# Tuning a nanobody against a grass BACK domain

The target is a BPM/SPOP BACK domain-containing protein from the grass family, Poaceae, and the sequence here may cover just one domain. The binder is a 120-residue nanobody.

Target sequence: MDQHEESAMAQHRLVAADRYALERLKLICEEELCNCIDTSSVATILALAEQHHCHELKAACLVFLSSPNNLDAAIESEGFEFLTKSCPGVIKDLLKSQVAPSILGKRKSGA

Starting nanobody: QWQLVESGGGLVQAGGSLRLSCTASGFTDLPYLMAWYRQTAGNEREWVAFISLRGLTNYAKSVKGRFTISRDNAKNTVYLQMNSLKPEDTAVYYCATITIDDDGELDFHWGQGTPVTVSS

In silico complex, binder last:
Amino acid sequence: MDQHEESAMAQHRLVAADRYALERLKLICEEELCNCIDTSSVATILALAEQHHCHELKAACLVFLSSPNNLDAAIESEGFEFLTKSCPGVIKDLLKSQVAPSILGKRKSGA
Amino acid sequence: QWQLVESGGGLVQAGGSLRLSCTASGFTDLPYLMAWYRQTAGNEREWVAFISLRGLTNYAKSVKGRFTISRDNAKNTVYLQMNSLKPEDTAVYYCATITIDDDGELDFHWGQGTPVTVSS
Repeated sequence: MDQHEESAMAQHRLVAADRYALERLKLICEEELCNCIDTSSVATILALAEQHHCHELKAACLVFLSSPNNLDAAIESEGFEFLTKSCPGVIKDLLKSQVAPSILGKRKSGA
Repeated sequence: QWQLVESGGGLVQAGGSLRLSCTASGFTDLPYLMAWYRQTAGNEREWVAFISLRGLTNYAKSVKGRFTISRDNAKNTVYLQMNSLKPEDTAVYYCATITIDDDGELDFHWGQGTPVTVSS
């Protein structure tokens, strides 16, 4: 079973586990989805994490996306439009993930 | 006040190894997820690896099989064991973490970085 199919099956299990309040299964599904994060899957996984209140999974997606190359690729994925339409509040989190101290761009003086 | 302190960077020959450390202190809650990033001058920051509070890991394809992230249960410390180093691994390596406040808001925290130079 390839990783794409594994991700899709884990996504369906997450939704079912949340609907039926199966908390242990939900945690297992979050763990499986963390392993499936890549540029083609991350937008869909992030949308599910937001919709189902999976904070650790959400954090993992945002860490992955805080790399500009990963974000650039994820924007082109099929899931990204779904993410922005279904979870518009996540855009604030994405922006926070891109704001980091630039060590290479330090100001000369301490001003 | 919270603090993230990286250490362990330095100069190493290609094919060599380094172990980076990042210690988190002063957080009111345990860091939710800890991660390593790297950046070279004039280039974009690149995610390298993360480790979750529960011990789940994932890695960028560029470091697969060569780097290992791990976590010390007692000390809020994450390690990055870097093996089979290549000149393209030369960068400043940053520790980062995500915390969640009482309102469910995520906050990102960054260390100051530790430089790694891999000579050919």

The nanobody sits against a mostly helical surface. Its Leu33, Phe50 and Ile98 gather around a nonpolar patch formed by target Ala59, Ala60 and Val63, with framework residues Tyr37 and Trp47 alongside. The CDR2 loop makes polar contacts with target Glu56, while CDR3 reaches target Leu62 and Lys96.

All structures, and the effects of every sequence change, are computed rather than measured. Each step makes a swap in the template, meaning the best design so far. Residues are numbered sequentially along each chain, without an antibody numbering scheme.

## 1. p.Leu33Trp in CDR1

Predicted affinity following p.Leu33Trp turns out lower. Leucine covers target Ala59, Ala60 and Val63, whereas tryptophan keeps Ala59 and turns toward His55 and Glu56. Binder Tyr37 also loses its hydrogen bond to the target Val63 backbone. The double ring is probably too bulky for leucine's place, and the template keeps Leu33.

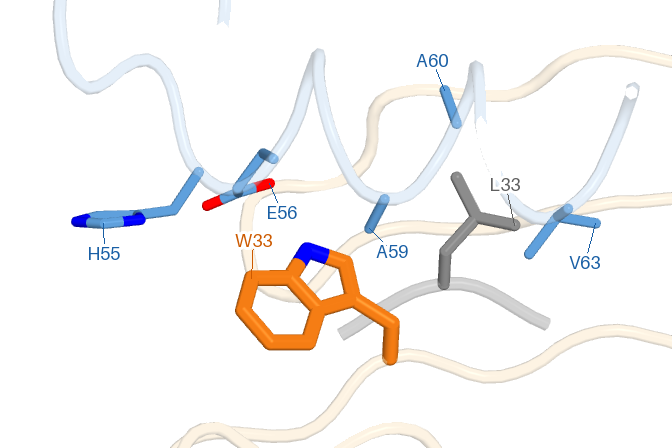
The p.Leu33Trp swap, with the old side chain in gray, the new one in orange, and target His55, Glu56, Ala59, Ala60 and Val63 in blue. Only one of the repeated predictions is pictured each time, with dashes for its possible hydrogen bonds; the text goes by what most predictions agree on, which may be fewer bonds.

## 2. p.Asn58Phe in CDR2

The p.Asn58Phe swap is predicted to make the nanobody a less potent binder than the template. Asparagine hydrogen-bonds to the backbone of target Cys34. Phenylalanine rests against target Cys34 and Ile37 but cannot form that bond, and binder Arg45 loses its hydrogen bonds to target Ser66 and Ser67. The added packing apparently fails to repay these polar losses.

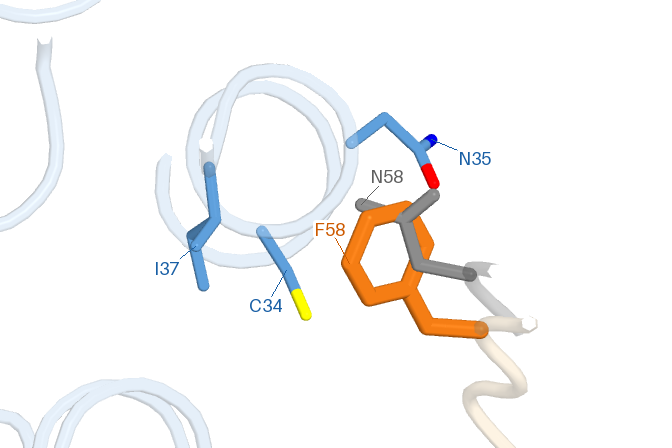
The p.Asn58Phe swap beside target Cys34, Asn35 and Ile37.

## 3. p.Phe108Asp in CDR3

Here's the takeaway for p.Phe108Asp: predicted binding deteriorates sharply. The template's phenylalanine lies against target Leu62, Lys96 and Ser97. The variant cannot be placed reliably on the target, so its contacts are unknown. Trading a broad ring for a short, charged group plausibly removes an anchor.

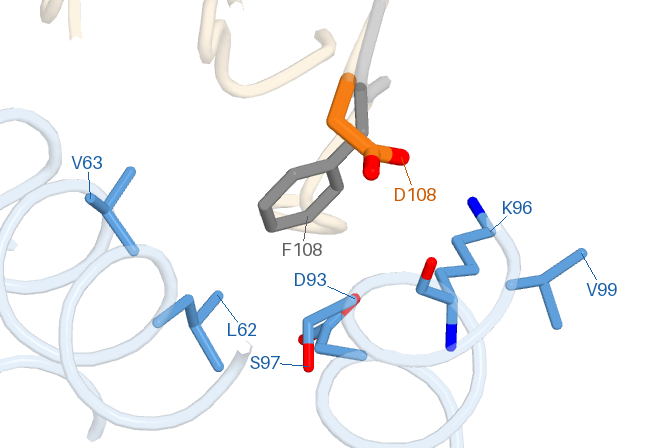
The p.Phe108Asp variant laid onto the template's pose, near target Leu62, Asp93, Lys96 and Ser97.

## 4. p.Phe108Val in CDR3

Computed affinity following p.Phe108Val comes out far lower, and again no trustworthy arrangement of the complex emerges. Valine is nonpolar, so charge alone cannot explain both results at this position. Spanning target Leu62, Lys96 and Ser97 seems to take the size or shape of phenylalanine, which stays.

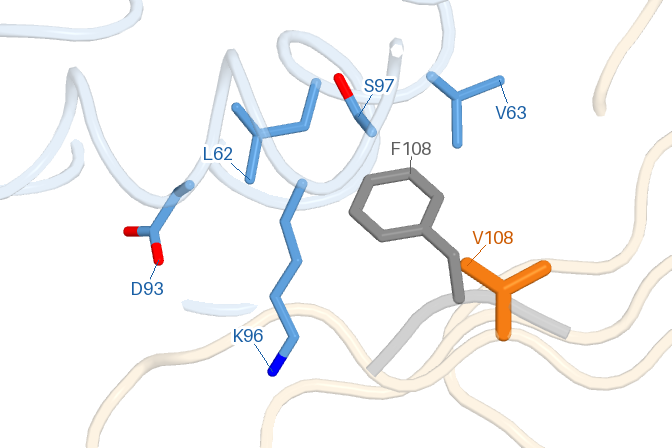
The p.Phe108Val swap among target Leu62, Val63, Asp93, Lys96 and Ser97.

## 5. p.Ile98Val in CDR3

With p.Ile98Val, the nanobody is expected to bind more strongly than the template. Isoleucine touches target Ala59 and Val63, while valine, one carbon smaller, meets only Ala59. Elsewhere, binder Arg45 gains a hydrogen bond to the target Gln98 backbone. The trim may ease crowding around target Val63, and Val98 joins the template.

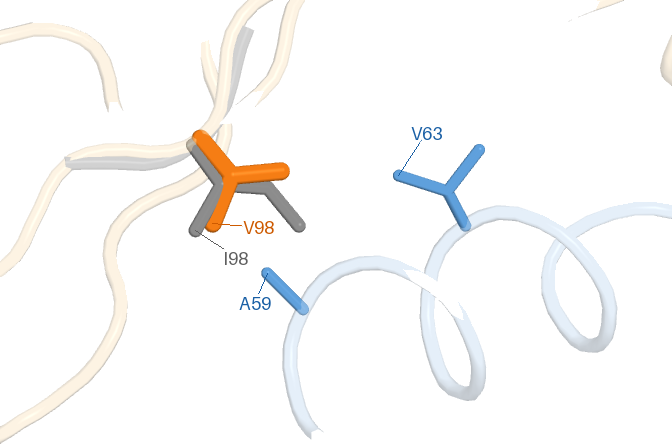
The p.Ile98Val swap next to target Ala59 and Val63.

## 6. p.Ile100Val in CDR3

The takeaway for p.Ile100Val is that modelled binding holds steady. Isoleucine leans on target His55, but valine finds no lasting partner. Other contacts go too, including a salt bridge from binder Glu105 to target Lys96. These interactions seem to contribute little, though with nothing gained the template keeps Ile100.

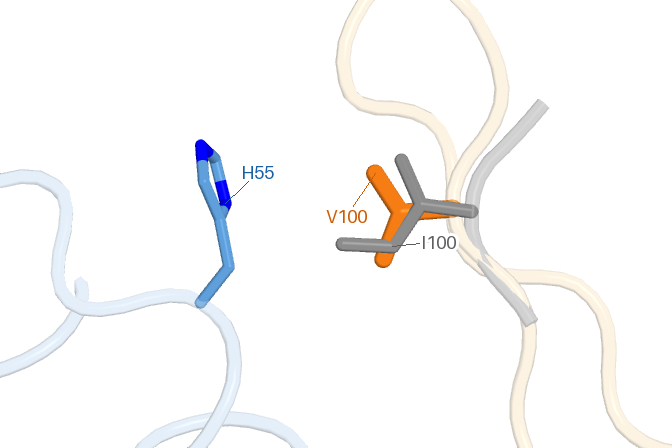
The p.Ile100Val swap near target His55.

## 7. p.Thr57Ile in CDR2

Predicted affinity following p.Thr57Ile turns out higher. Threonine only grazes target Asn35, and isoleucine just brushes Cys34 and Asn35. Neighbouring binder Leu56 gains contact with target Glu56, while binder Arg45 loses its bond to target Gln98. The contacts do not clearly explain the improvement. Ile57 is carried forward alongside Val98.

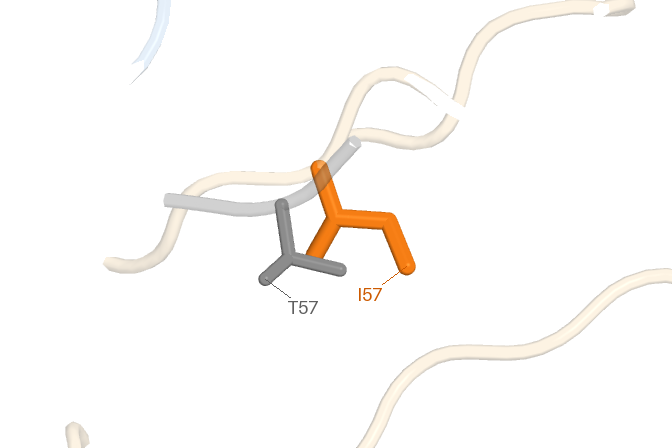
The p.Thr57Ile swap, with no target residue close enough to be drawn.

## 8. p.Ala35Leu in CDR1

The p.Ala35Leu swap is predicted to leave the nanobody a far less potent binder. In the current template, alanine scarcely reaches target Val63. Leucine presses against it and the nanobody shifts, pulling binder Tyr37 off that valine and breaking the bond from binder Arg45 to target Ser66. The larger side chain likely acts as a wedge, so Ala35 remains.

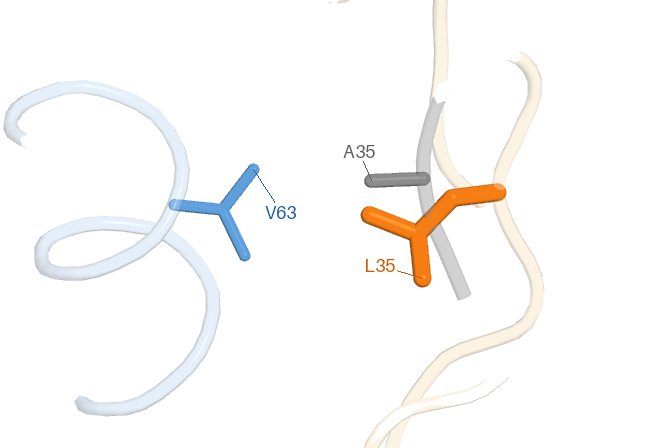
The p.Ala35Leu swap facing target Val63.

## 9. p.Arg54Gly in CDR2

For p.Arg54Gly, the upshot is that computed binding stays about level. The template's arginine contacts target Leu27 and forms salt bridges with Glu30 and Glu56. Glycine retains only the hydrogen bond from its backbone to target Glu56. The bridges may be worth little, as often happens when water competes for charged groups. The template is unchanged.

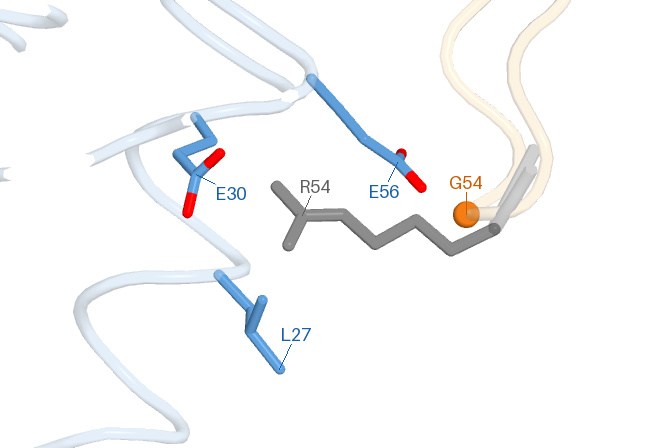
The p.Arg54Gly swap beside target Leu27, Glu30 and Glu56.

## 10. p.Leu106Val in CDR3

Modelled affinity following p.Leu106Val is essentially unchanged. Leucine lies along target Lys58, whereas valine meets target Leu62 and Asp93. Both use their backbone to hydrogen-bond to target Lys96, which may be why either side chain serves. The template keeps Leu106.

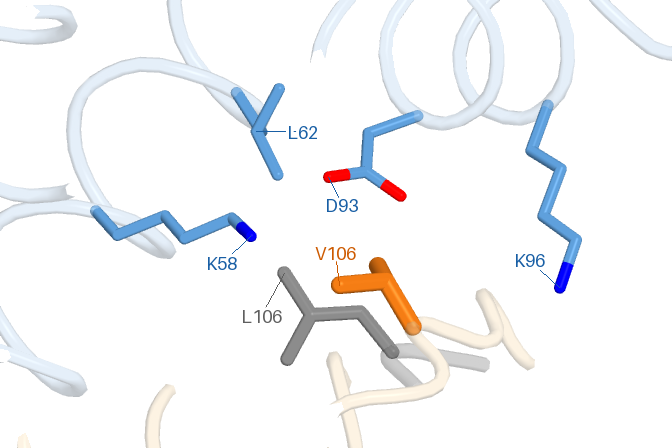
The p.Leu106Val swap among target Lys58, Leu62, Asp93 and Lys96.

## 11. p.Arg54Leu in CDR2

The p.Arg54Leu swap is expected to weaken binding relative to the template. Leucine keeps the backbone hydrogen bond and the packing with target Glu56, but gives up the salt bridges. Glycine lacks those bridges too, without a penalty, so the likelier cost is a greasy side chain shielding an acidic group from water. Arg54 stays.

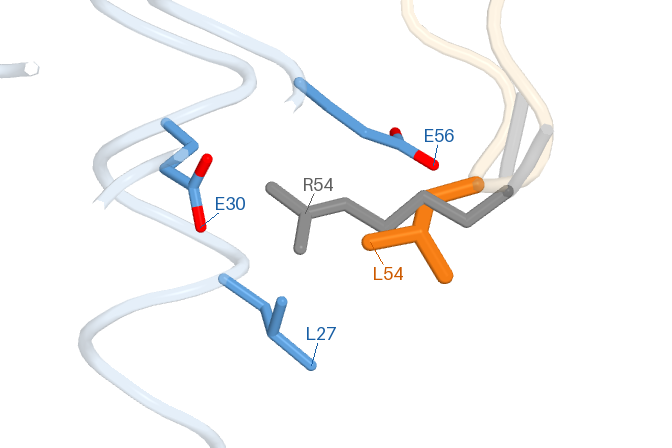
The p.Arg54Leu swap near target Leu27, Glu30 and Glu56.

## 12. p.Phe50Tyr in CDR2

Here's the takeaway for p.Phe50Tyr: predicted binding falls steeply. Phenylalanine nestles among target Cys34, Ile37, Ala60 and Val63, and tyrosine keeps all but Ile37. That modest change hardly accounts for so large a drop. A reasonable inference is that the added hydroxyl is buried in a nonpolar spot with no hydrogen-bond partner. The template retains Phe50.

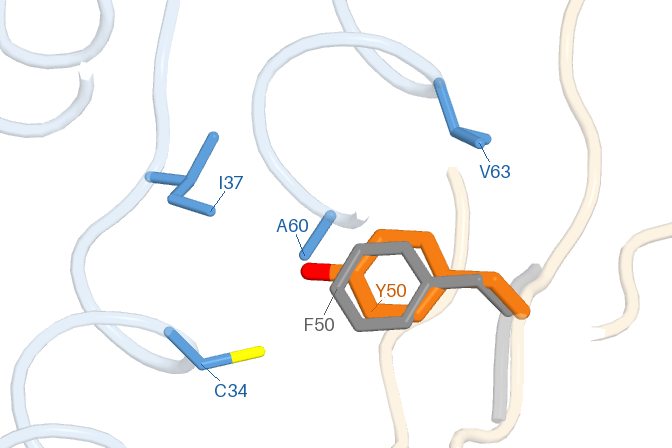
The p.Phe50Tyr swap among target Cys34, Ile37, Ala60 and Val63.

## 13. p.Arg54His in CDR2

Computed affinity following p.Arg54His turns out about the same. Histidine loses arginine's salt bridges, but keeps the backbone bond to target Glu56 and offers it a side-chain hydrogen bond as well. Taken with glycine and leucine, this suggests the site accepts a polar side chain or none at all. The template still carries Arg54.

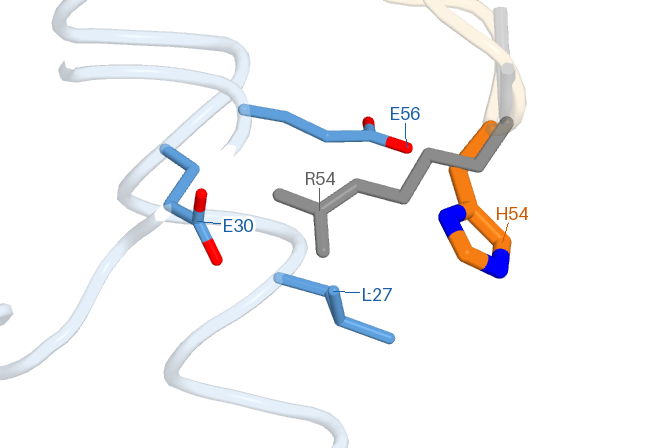
The p.Arg54His swap alongside target Leu27, Glu30 and Glu56.

## 14. p.Leu56Arg in CDR2

The p.Leu56Arg swap is predicted to render the nanobody much less potent at binding. Leucine rests on target Glu31, Cys34 and Glu56. Arginine touches target Glu30, Glu31 and Cys34, hydrogen-bonds to the Leu27 backbone and forms a salt bridge with Glu56. These attractive-looking contacts do not explain the loss. Perhaps confining a long, charged side chain costs more than they return. Leu56 stays.

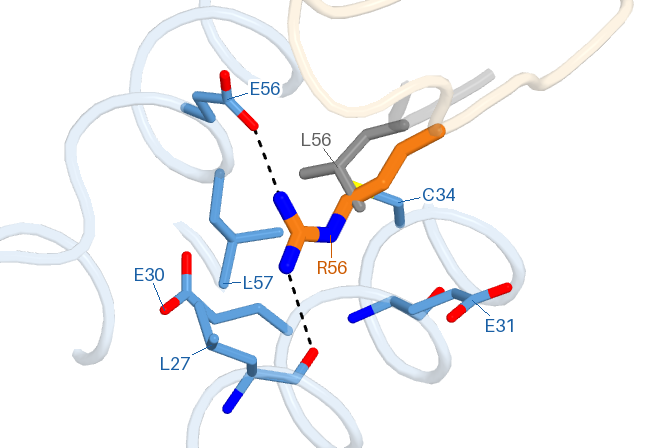
The p.Leu56Arg swap near target Leu27, Glu30, Glu31, Cys34 and Glu56.

## 15. p.Leu33Phe in CDR1

The bottom line for p.Leu33Phe is that modelled binding deteriorates. Like tryptophan, phenylalanine keeps target Ala59 and picks up Glu56, but abandons Ala60 and Val63. The nanobody moves, and its Tyr37 loses hold of target Val63. Both aromatic swaps point to a space better shaped for leucine, which remains.

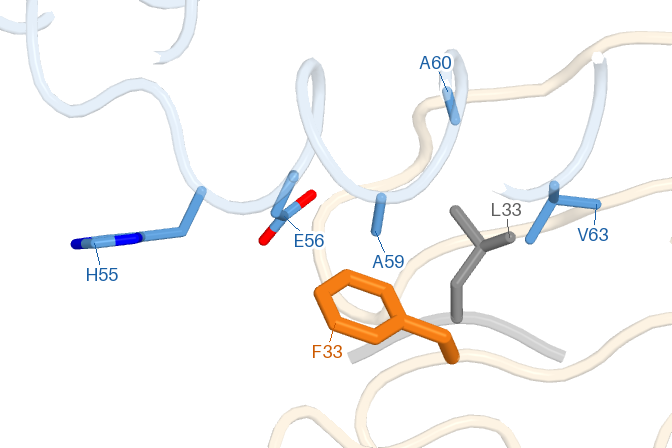
The p.Leu33Phe swap beside target His55, Glu56, Ala59, Ala60 and Val63.

## 16. p.Tyr32Ile in CDR1

Predicted affinity following p.Tyr32Ile comes out higher. Isoleucine preserves tyrosine's contacts with target His55 and Glu56 and adds Ala59. Binder Leu106 also reaches that alanine, binder Leu56 meets target Glu30, and binder Arg45 regains its bond to target Gln98. A compact, branched side chain may let the surfaces settle closer together. Ile32 enters the template.

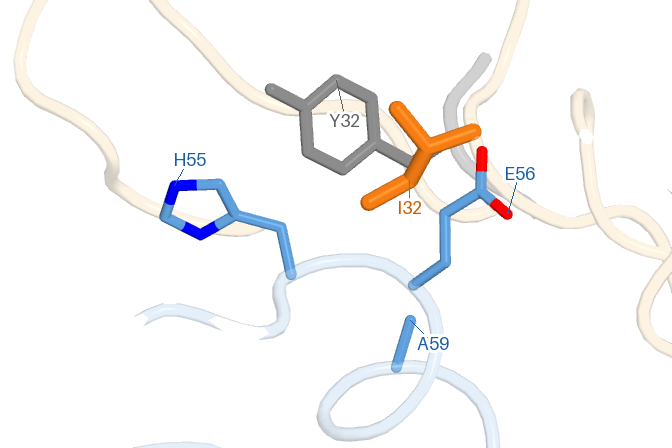
The p.Tyr32Ile swap next to target His55, Glu56 and Ala59.

## 17. p.Asp107Leu in CDR3

With p.Asp107Leu, the nanobody is expected to bind about as well as the template. Aspartate forms a salt bridge with target Lys96, while leucine makes no consistent contact. Binder Glu105 pairs with that lysine instead, which may offset the loss. The template keeps Asp107.

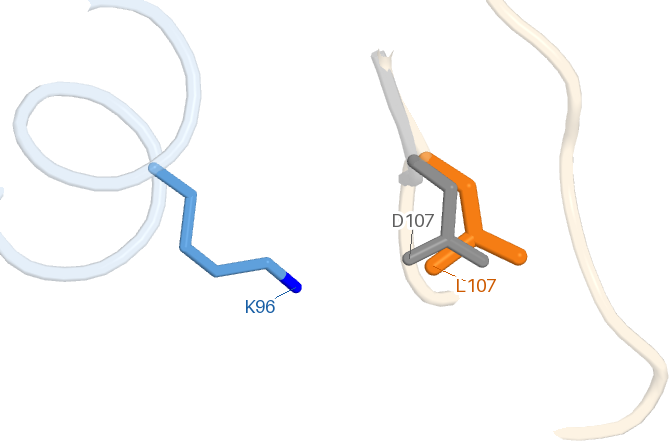
The p.Asp107Leu swap near target Lys96.

## What this target wants from a binder

The best design of the series combines p.Tyr32Ile, p.Thr57Ile and p.Ile98Val. It ranks far above the start in predicted binding, and its interface is modelled with confidence.

Final nanobody: QWQLVESGGGLVQAGGSLRLSCTASGFTDLPILMAWYRQTAGNEREWVAFISLRGLINYAKSVKGRFTISRDNAKNTVYLQMNSLKPEDTAVYYCATVTIDDDGELDFHWGQGTPVTVSS

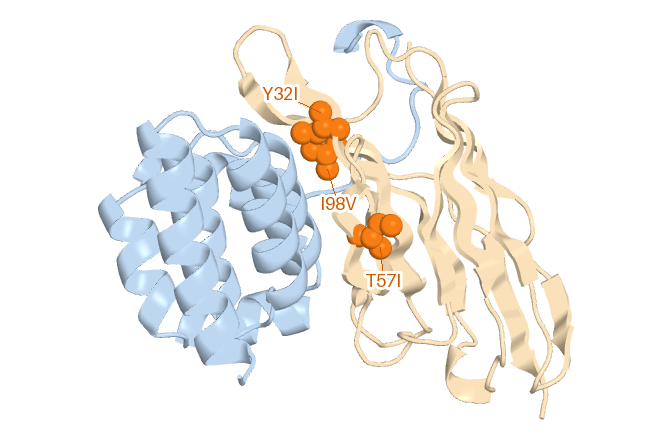
The whole final complex, with the target in pale blue, the binder in pale orange and the side chains that differ from the start as orange spheres.

The predictions favor a closely fitted, nonpolar core over target Ala59, Ala60 and Val63. On the binder, that means leucine at 33, phenylalanine at 50, a small alanine at 35, valine at 98 and isoleucine at 32. Binder Phe108 appears to be another anchor, against target Leu62, Lys96 and Ser97. The nanobody's Tyr37, Arg45 and Trp47 also line the interface, though no swap tests them.

Around that core, the predictions favor binder Leu56, a hydrogen-bonding Asn58 and, for unclear reasons, Ile57. Binder position 54 accepts arginine, histidine or glycine, all of which keep the backbone bond to target Glu56. Binder positions 100, 106 and 107 tolerate the swaps tried.

The binder changes to avoid, by these predictions, are aromatic rings at 33 or 58, extra bulk at 35, a hydroxyl on the ring at 50, leucine at 54, arginine at 56 and a small side chain at 108. Across this surface, a snug nonpolar fit appears to count for more than added bulk or salt bridges.